A cysteine lies among small, mostly nonpolar side chains on a sheet of the target, a DUF503 domain-containing protein from Gammaproteobacteria. That sheet and its bordering loops face a helical minibinder of 73 residues. Every structure here is computed rather than measured, as is every verdict on whether a mutation helps, harms or leaves binding alone.

Target sequence: MHIGILTMTFALPRCDSLKEKRQRMGGLHQRYGRHPAVAVCESGARDSLTTSEWTFVVTGPSVPEVESLRSEIEDRLQRGVDGRVTEAHREML

Starting binder: SRKEKVFRRLFGFAAHAMGEDPEELAEEFSSAEELAEFMAEVFREIWREKGASEEEIESIVEIIREGAEEIEQ

In silico complex, binder last:
């Protein structure tokens, strides 16, 4: 069993309310919150309208599988989130 | 150290998963061991809800506890 961490920071241009922020970012929890190998939460910038930080804790039977899943998550979110990824940071336990 | 930074990120995750502010919550614990047991309990519940086996859950919990021991040294 291996554990990896992926932290992503998003810029949300022209986001004018917390309601809009939740609409633009809410799909992350919906998509990954039920995934059997992924835990996800907003981990920072909760009171900012134009920034959001999200952390994913990923598990797997091998390091390559954890790395592959983290890469899949990052690629998908870079293309699918209504915002721009400004940072991505990875750690392996 | 790098291991301390990783452990702090896991604690931050656990606090946020419980709807708590990590800086405020950290003040409620007096040792790294207390923090590690809090984290282990949070991650146990998360993975149990996902349907993980008790063996998988024990592996996750042990990794968290080992990380805390390394920081105290």
């Amino acid at each position: 069993m291996h554990i990896g961490i992926l932290t992503m920071t998003f810029a949300l241009p022209r986001c004018d309310s917390l309601k809009e922020k939740r609409q633009r970012m809410g799909g992350l929890h919906q998509r990954y919150g039920r995934h059997p190998a992924v835990a996800v939460c907003e981990s920072g910038a909760r009171d900012s309208l134009t920034t959001s930080e999200w952390t994913f804790v990923v598990t797997g039977p091998s390091v390559p599988e954890v790395e592959s899943l983290r890469s899949e998550i990052e690629d998908r979110l870079q293309r699918g989130v209504d915002g721009r990824v400004t940072e991505a940071h990875r750690e392996m336990l | 150290s790098r291991k301390e930074k990783v452990f702090r990120r896991l604690f931050g995750f656990a606090a946020h998963a419980m709807g708590e502010d990590p800086e405020e919550l950290a003040e409620e614990f007096s040792s790294a061991e207390e923090l590690a047991e809090f984290m282990a309990e949070v991650f146990r519940e998360i993975w149990r809800e996902k349907g993980a086996s008790e063996e998988e859950i024990e592996s996750i919990v042990e990794i968290i506890r080992e990380g805390a021991e390394e920081i105290e040294q």

At the outset, the binder's first helix lays Phe13 over the target's Cys41 and neighboring strand residues, with Val6 and Leu10 closer to the target's last residue, Leu93. The third helix brings Trp47 and Lys50 up to the loop around the target's Pro36, and the fourth covers the target's Met1. Each mutant is built on the template, meaning the best design so far, and compared with it.

With E56F, the modelled interaction gets stronger. Glu56, in the binder's fourth helix, rests against the target's Met1, and phenylalanine keeps that contact while also reaching the target's Thr59. A nonpolar ring probably suits the methionine side chain better than a carboxylate, which is costly to shield from water. This mutant becomes the template.

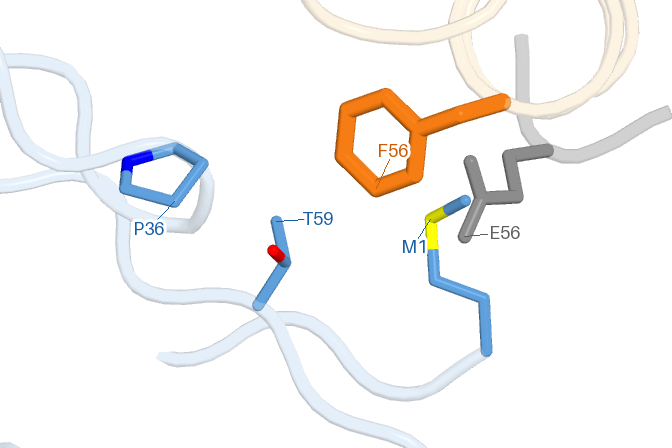
E56F beside the target's Met1, Pro36 and Thr59, with the old side chain gray, the new one orange and target residues blue. In every panel, a dashed line is a polar contact in that particular model; the discussion ignores those that don't recur across predictions.

K5R+I46V+K50W is less likely to bind, by the model. The binder's Arg5 gains a salt bridge to the target's Glu91, while Val46 gives up a marginal contact with the target's Ala39. The binder's Lys50 had hydrogen-bonded to the target backbone at Tyr32, Gly33, His35 and Val38; tryptophan instead leans on the target's His29. Losing those bonds plausibly outweighs the salt bridge, though the mutations are not separated.

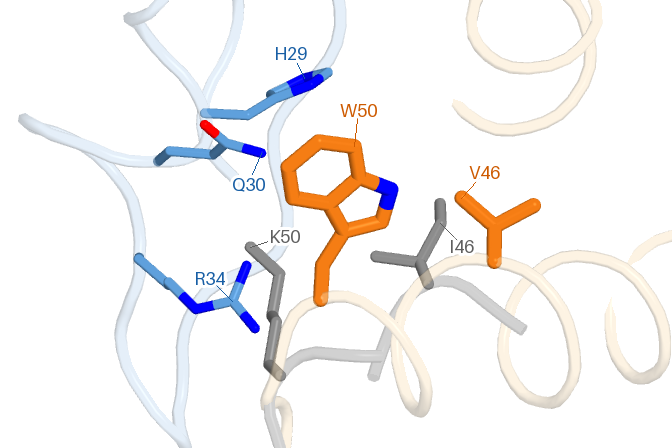
K50W and I46V with the target's His29, Gln30 and Arg34, the old binder laid onto the new pose.

W47F leaves the modelled interaction about as strong as before. The binder's Trp47 donates a hydrogen bond to the backbone of the target's Pro36 and touches Val38, Ala39 and Thr59. Phenylalanine cannot make that bond, but lies along the target from Pro36 to Ala39, suggesting that aromatic packing can compensate. The template keeps tryptophan.

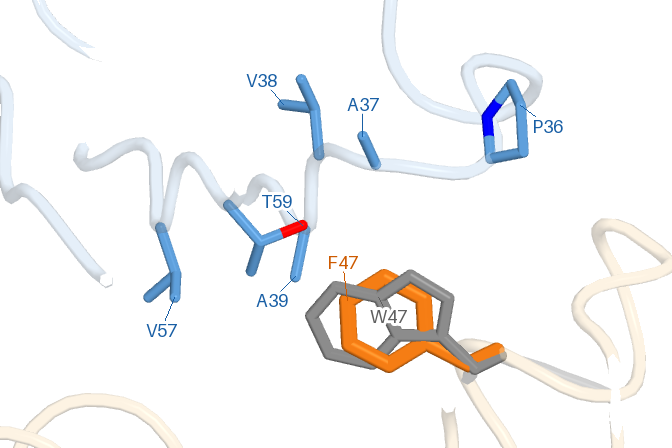
W47F among the target's Pro36, Ala37, Val38, Ala39, Val57 and Thr59.

R2L+L10Y+F13I makes binding far less likely, by the model, and no reliable complex emerges. In the template, the binder's Arg2 hydrogen-bonds to the backbone of the target's Leu93, Leu10 touches the target's Val57 and Leu93, and Phe13 spans the patch around Cys41. Tyrosine may crowd the sheet, or isoleucine cover too little of it, but without a pose these remain guesses.

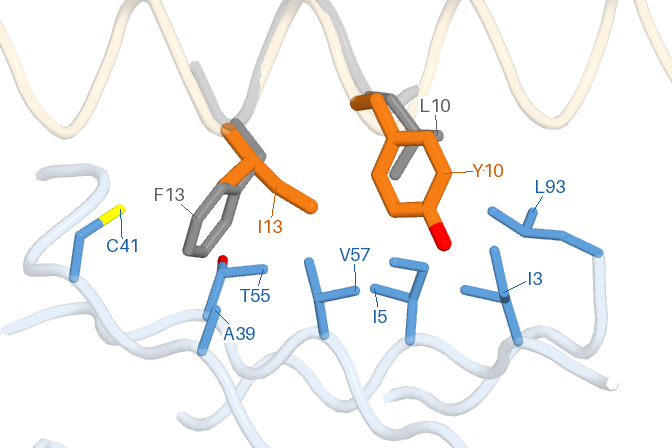
F13I and L10Y laid onto the template's pose, over target residues including Ile5, Cys41 and Val57.

For K5F+K50E+I63L, the model again makes binding much less likely and cannot place the binder with confidence. The binder's Lys5 and Ile63 only graze the target, whereas Lys50 bonds to its backbone. Carbonyl oxygens welcome an ammonium group and repel a carboxylate, so K50E is the natural suspect, although it is not tested alone.

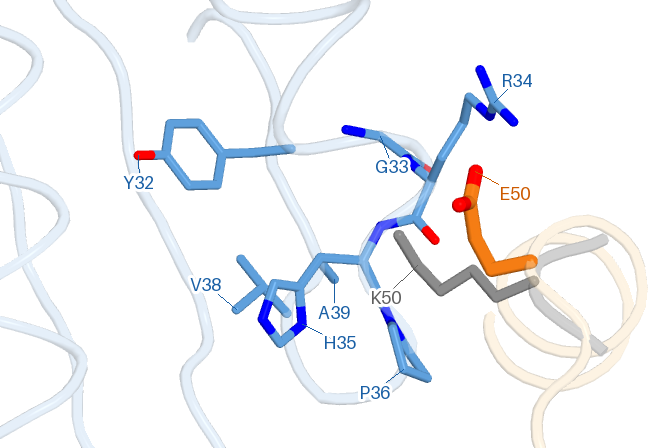
K50E laid onto the template's pose, near the target's Tyr32 to Pro36, Val38 and Ala39.

The modelled interaction becomes far weaker with R2M+F13Y+H16N. The binder's Met2 loses the arginine's bond to the target's Leu93, but Asn16 keeps the histidine's contacts with the target's Ser43 and Arg46. Tyr13 retains the phenylalanine's partners and even bonds to the backbone of the target's Val40. Burying a hydroxyl may carry a cost, yet the contacts hardly explain so large a drop.

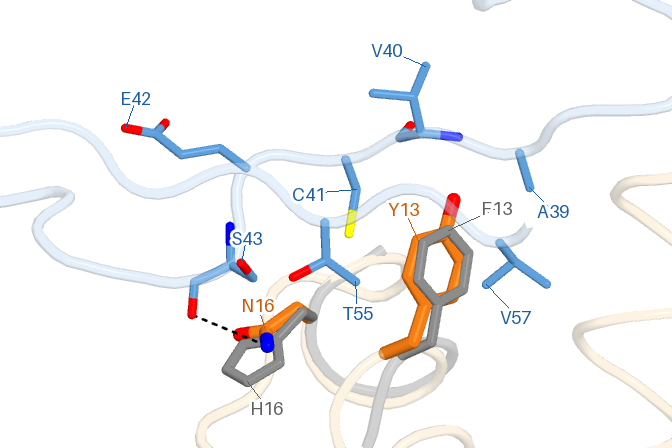
F13Y and H16N against the target's Ala39 to Ser43, Thr55 and Val57.

After S59E, the modelled interaction is essentially unchanged. The binder's Ser59 just brushes the target's Met1, while the longer glutamate lies against it and hydrogen-bonds to its backbone. At such an edge, a new bond may merely replace one with water. The template stays as it is.

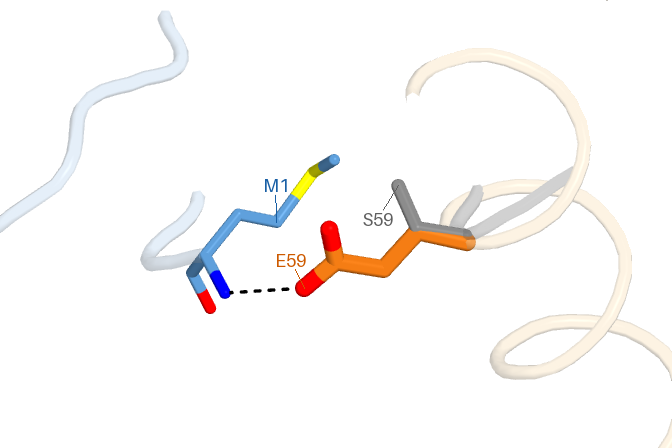
S59E next to the target's Met1.

R9K+I46F+W47I is much less likely to bind, by the model, and yields no trustworthy pose. It alters the binder's Arg9, which pairs with the target's Glu91, and Ile46, which skims the target's Ala39. It also removes the ring at binder position 47. Since phenylalanine is tolerated there, a shorter, branched isoleucine may pack poorly, though the other mutations could contribute.

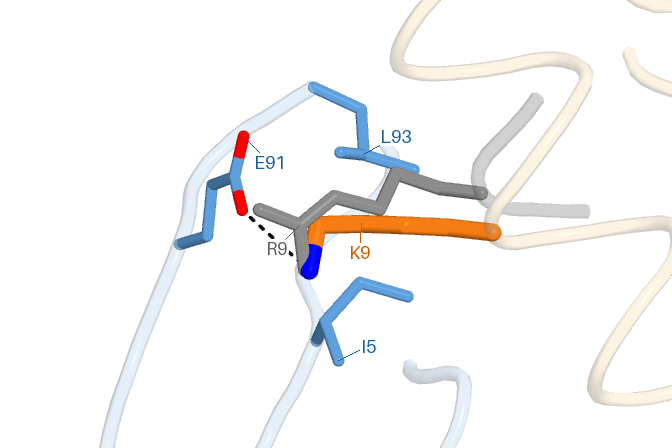
R9K near the target's Ile5, Glu91 and Leu93.

F13M+F56M+I63M greatly weakens the modelled interaction. The binder's Met13 and Met56 touch the same target residues as the phenylalanines they replace, and Met63 settles on the target's Ile3. Elsewhere, the binder's Arg9 loses its salt bridge and Leu10 leaves the target's Val57. Flexible chains may reach the same partners as flat, rigid rings without fitting them as well.

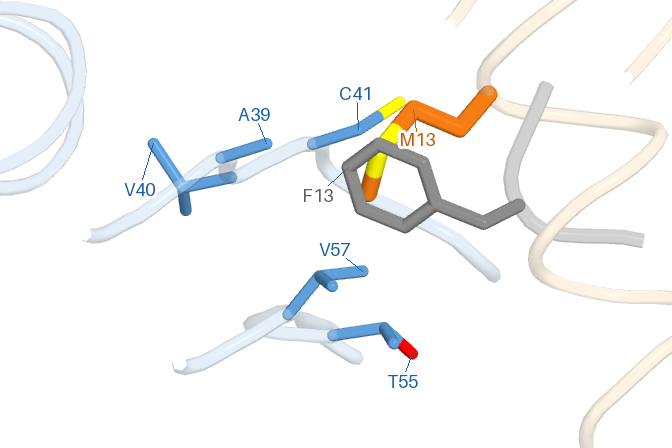
F13M over the target's Ala39, Val40, Cys41, Thr55 and Val57.

With F56L, the modelled interaction gets much weaker. Leucine still touches the target's Met1 but no longer Thr59, and the binder's Trp47 loses its bond to the target's Pro36. This single mutation shows that nonpolar character is not enough at binder position 56; the size and shape of the ring probably matter.

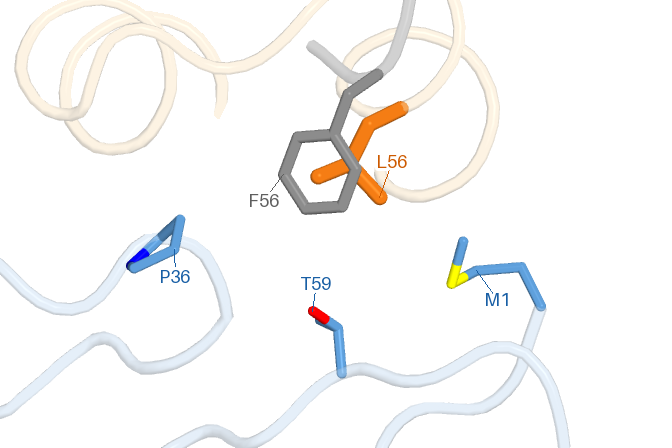
F56L with the target's Met1, Pro36 and Thr59.

V6E+L10A+I60R comes out far less likely to bind, by the model, with no dependable placement. In the template, the binder's Val6 and Leu10 share the target's Leu93, and Ile60 touches the target's Met1. Charging two of these nonpolar positions and trimming the third probably spoils the packing, but blame cannot be divided.

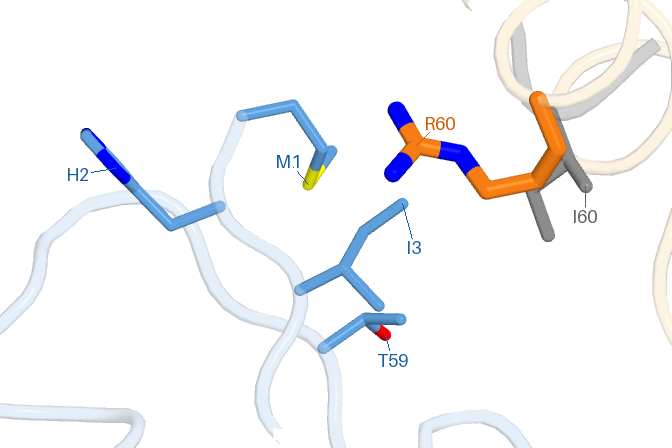
I60R by the target's Met1, His2, Ile3 and Thr59.

V6T strengthens the modelled interaction. The binder's valine touches the target's Leu93; threonine, nearly the same shape, preserves this while packing against the target's Glu91 and hydrogen-bonding to it. A small side chain with both a methyl and a hydroxyl seems suited to this border between nonpolar and charged surface. The binder's Leu10 also regains the target's Ile5, and Thr6 joins the template.

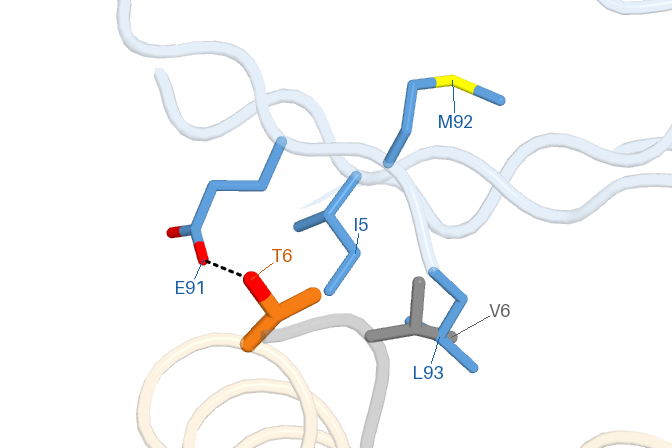
V6T with the target's Ile5, Glu91, Met92 and Leu93, the old binder laid onto the new pose.

R9E+S59E+G67A is more likely to bind, by the model. Binder position 9 trades its salt bridge with the target's Glu91 for a hydrogen bond to His89, and the binder's Arg2 now pairs with Glu91, while Thr6 loses its hydrogen bond there. The binder's Glu59 stays on the target's Met1, and Ala67 reaches the target's Leu93 with a methyl that glycine lacks and that also favors a helix. S59E was neutral on an earlier template, hinting that the others matter more. All three are carried forward.

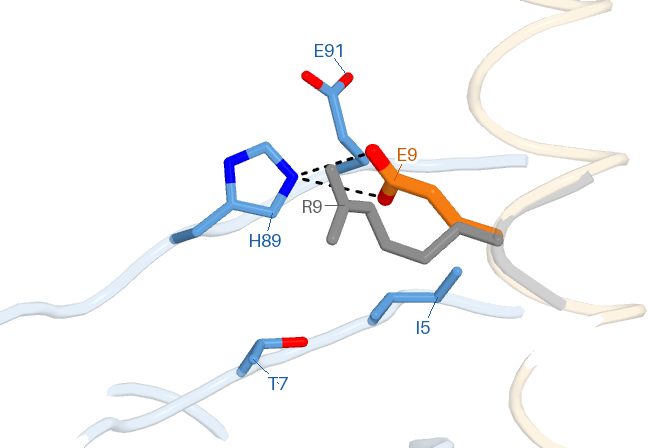
R9E near the target's Ile5, Thr7, His89 and Glu91.

The modelled interaction weakens with T6V+L10M+A17L. The binder's Val6 keeps the threonine's partners, Met10 holds the target's Ile5 but swaps Val57 for Ile3 and Leu93, and Leu17 presses on the target's Cys41. The return to valine undoes an earlier gain and may be part of the cost; the extra nonpolar bulk brings no net benefit.

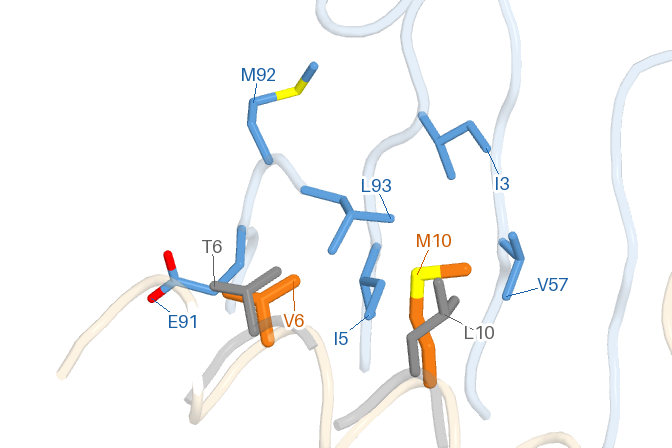
T6V and L10M among target residues including Ile3, Ile5, Val57, Glu91 and Leu93.

By the model, E9Q+L10R+K50R is far less likely to bind, and its position on the target is uncertain. Glutamine removes the binder's charge near the target's His89, and Arg10 puts a charge where leucine met the target's Ile5 and Val57. Arg50 stays positive, but its broad tip may not fit the backbone site that holds lysine. Any of these could be responsible.

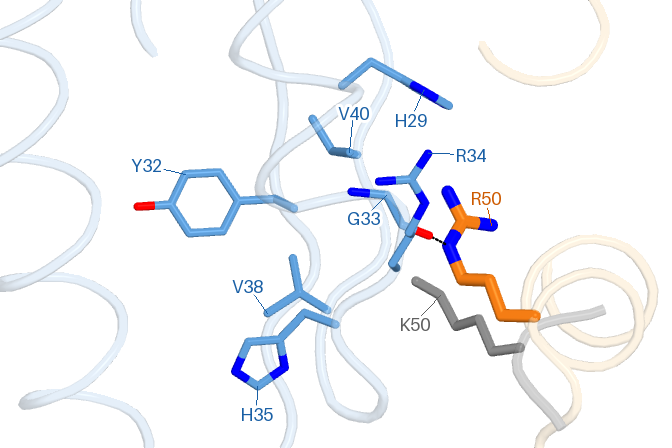
K50R near target residues including Gly33, His35 and Val38.

E9L+F56H+E59W gives a weaker modelled interaction. The binder's Leu9 abandons the target's His89 for Glu91, and Arg2 loses its salt bridge. The binder's His56 leaves the target's Met1 to bond with Thr59, while Trp59 spreads across the target's Met1, His2, Ile3 and Thr59. That broad coverage apparently fails to repay the lost polar pairings and phenyl ring.

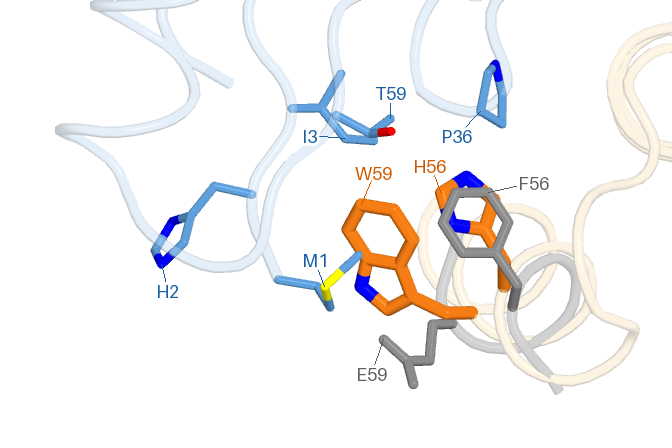
E59W and F56H with the target's Met1, His2, Ile3, Pro36 and Thr59.

T6I makes the binder less likely to bind, by the model. Isoleucine adds the target's Ile5 and Met92 to the threonine's partners, Glu91 and Leu93. However, the binder's Arg2 loses its salt bridge, Glu9 sits close to the like charge of the target's Glu91, and Ala67 parts from the target's Leu93. The larger side chain seems to unsettle its neighbors, so threonine stays.

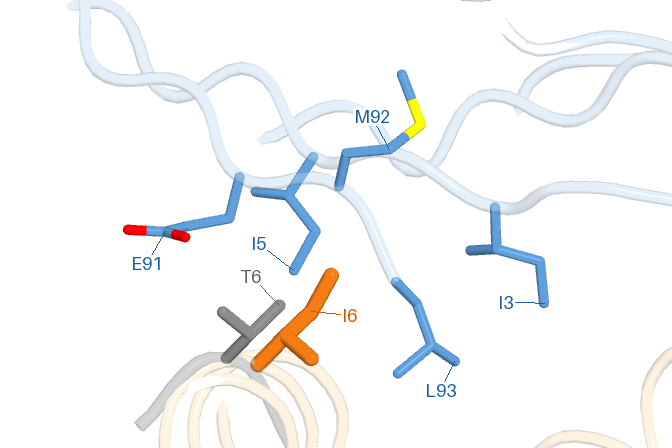
T6I among the target's Ile3, Ile5, Glu91, Met92 and Leu93.

The best design carries V6T+R9E+E56F+S59E+G67A. Its modelled interaction is far stronger than that of the starting binder, and its interface is predicted with confidence.

Final binder: SRKEKTFRELFGFAAHAMGEDPEELAEEFSSAEELAEFMAEVFREIWREKGASEEFIEEIVEIIREAAEEIEQ

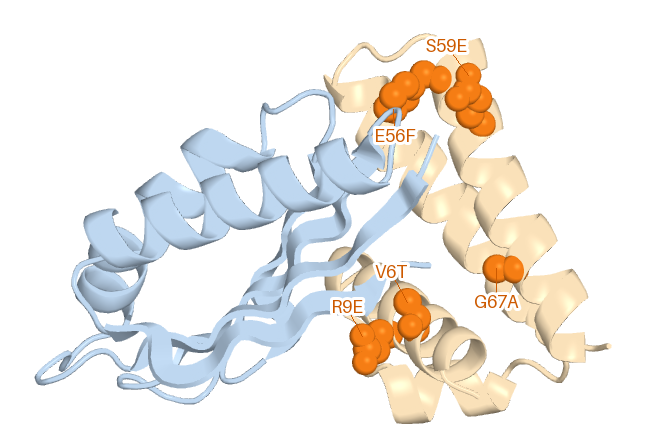
The final complex, with the target pale blue, the binder pale orange and the side chains that differ from the start as orange spheres.

The predictions favor a nonpolar center, with the binder's Leu10 on the target's Ile5 and Val57, and Phe13 over the patch around Cys41. They also favor the binder's Lys50 against the target backbone at Gly33, His35 and Val38. Every mutant that replaces one of these three fares worse, though always with other mutations present. Single mutations give firmer guidance: tryptophan or phenylalanine serves at binder position 47, phenylalanine beats glutamate and leucine at 56 beside the target's Met1, and threonine beats valine and isoleucine at 6.

Around the rim, the favored binder pairs Arg2 with the target's Glu91 and Glu9 with His89, and sets a small Ala67 against Leu93. The predictions discourage charges on the nonpolar center, aliphatic substitutes for the rings, and bulk added merely to touch more of the target.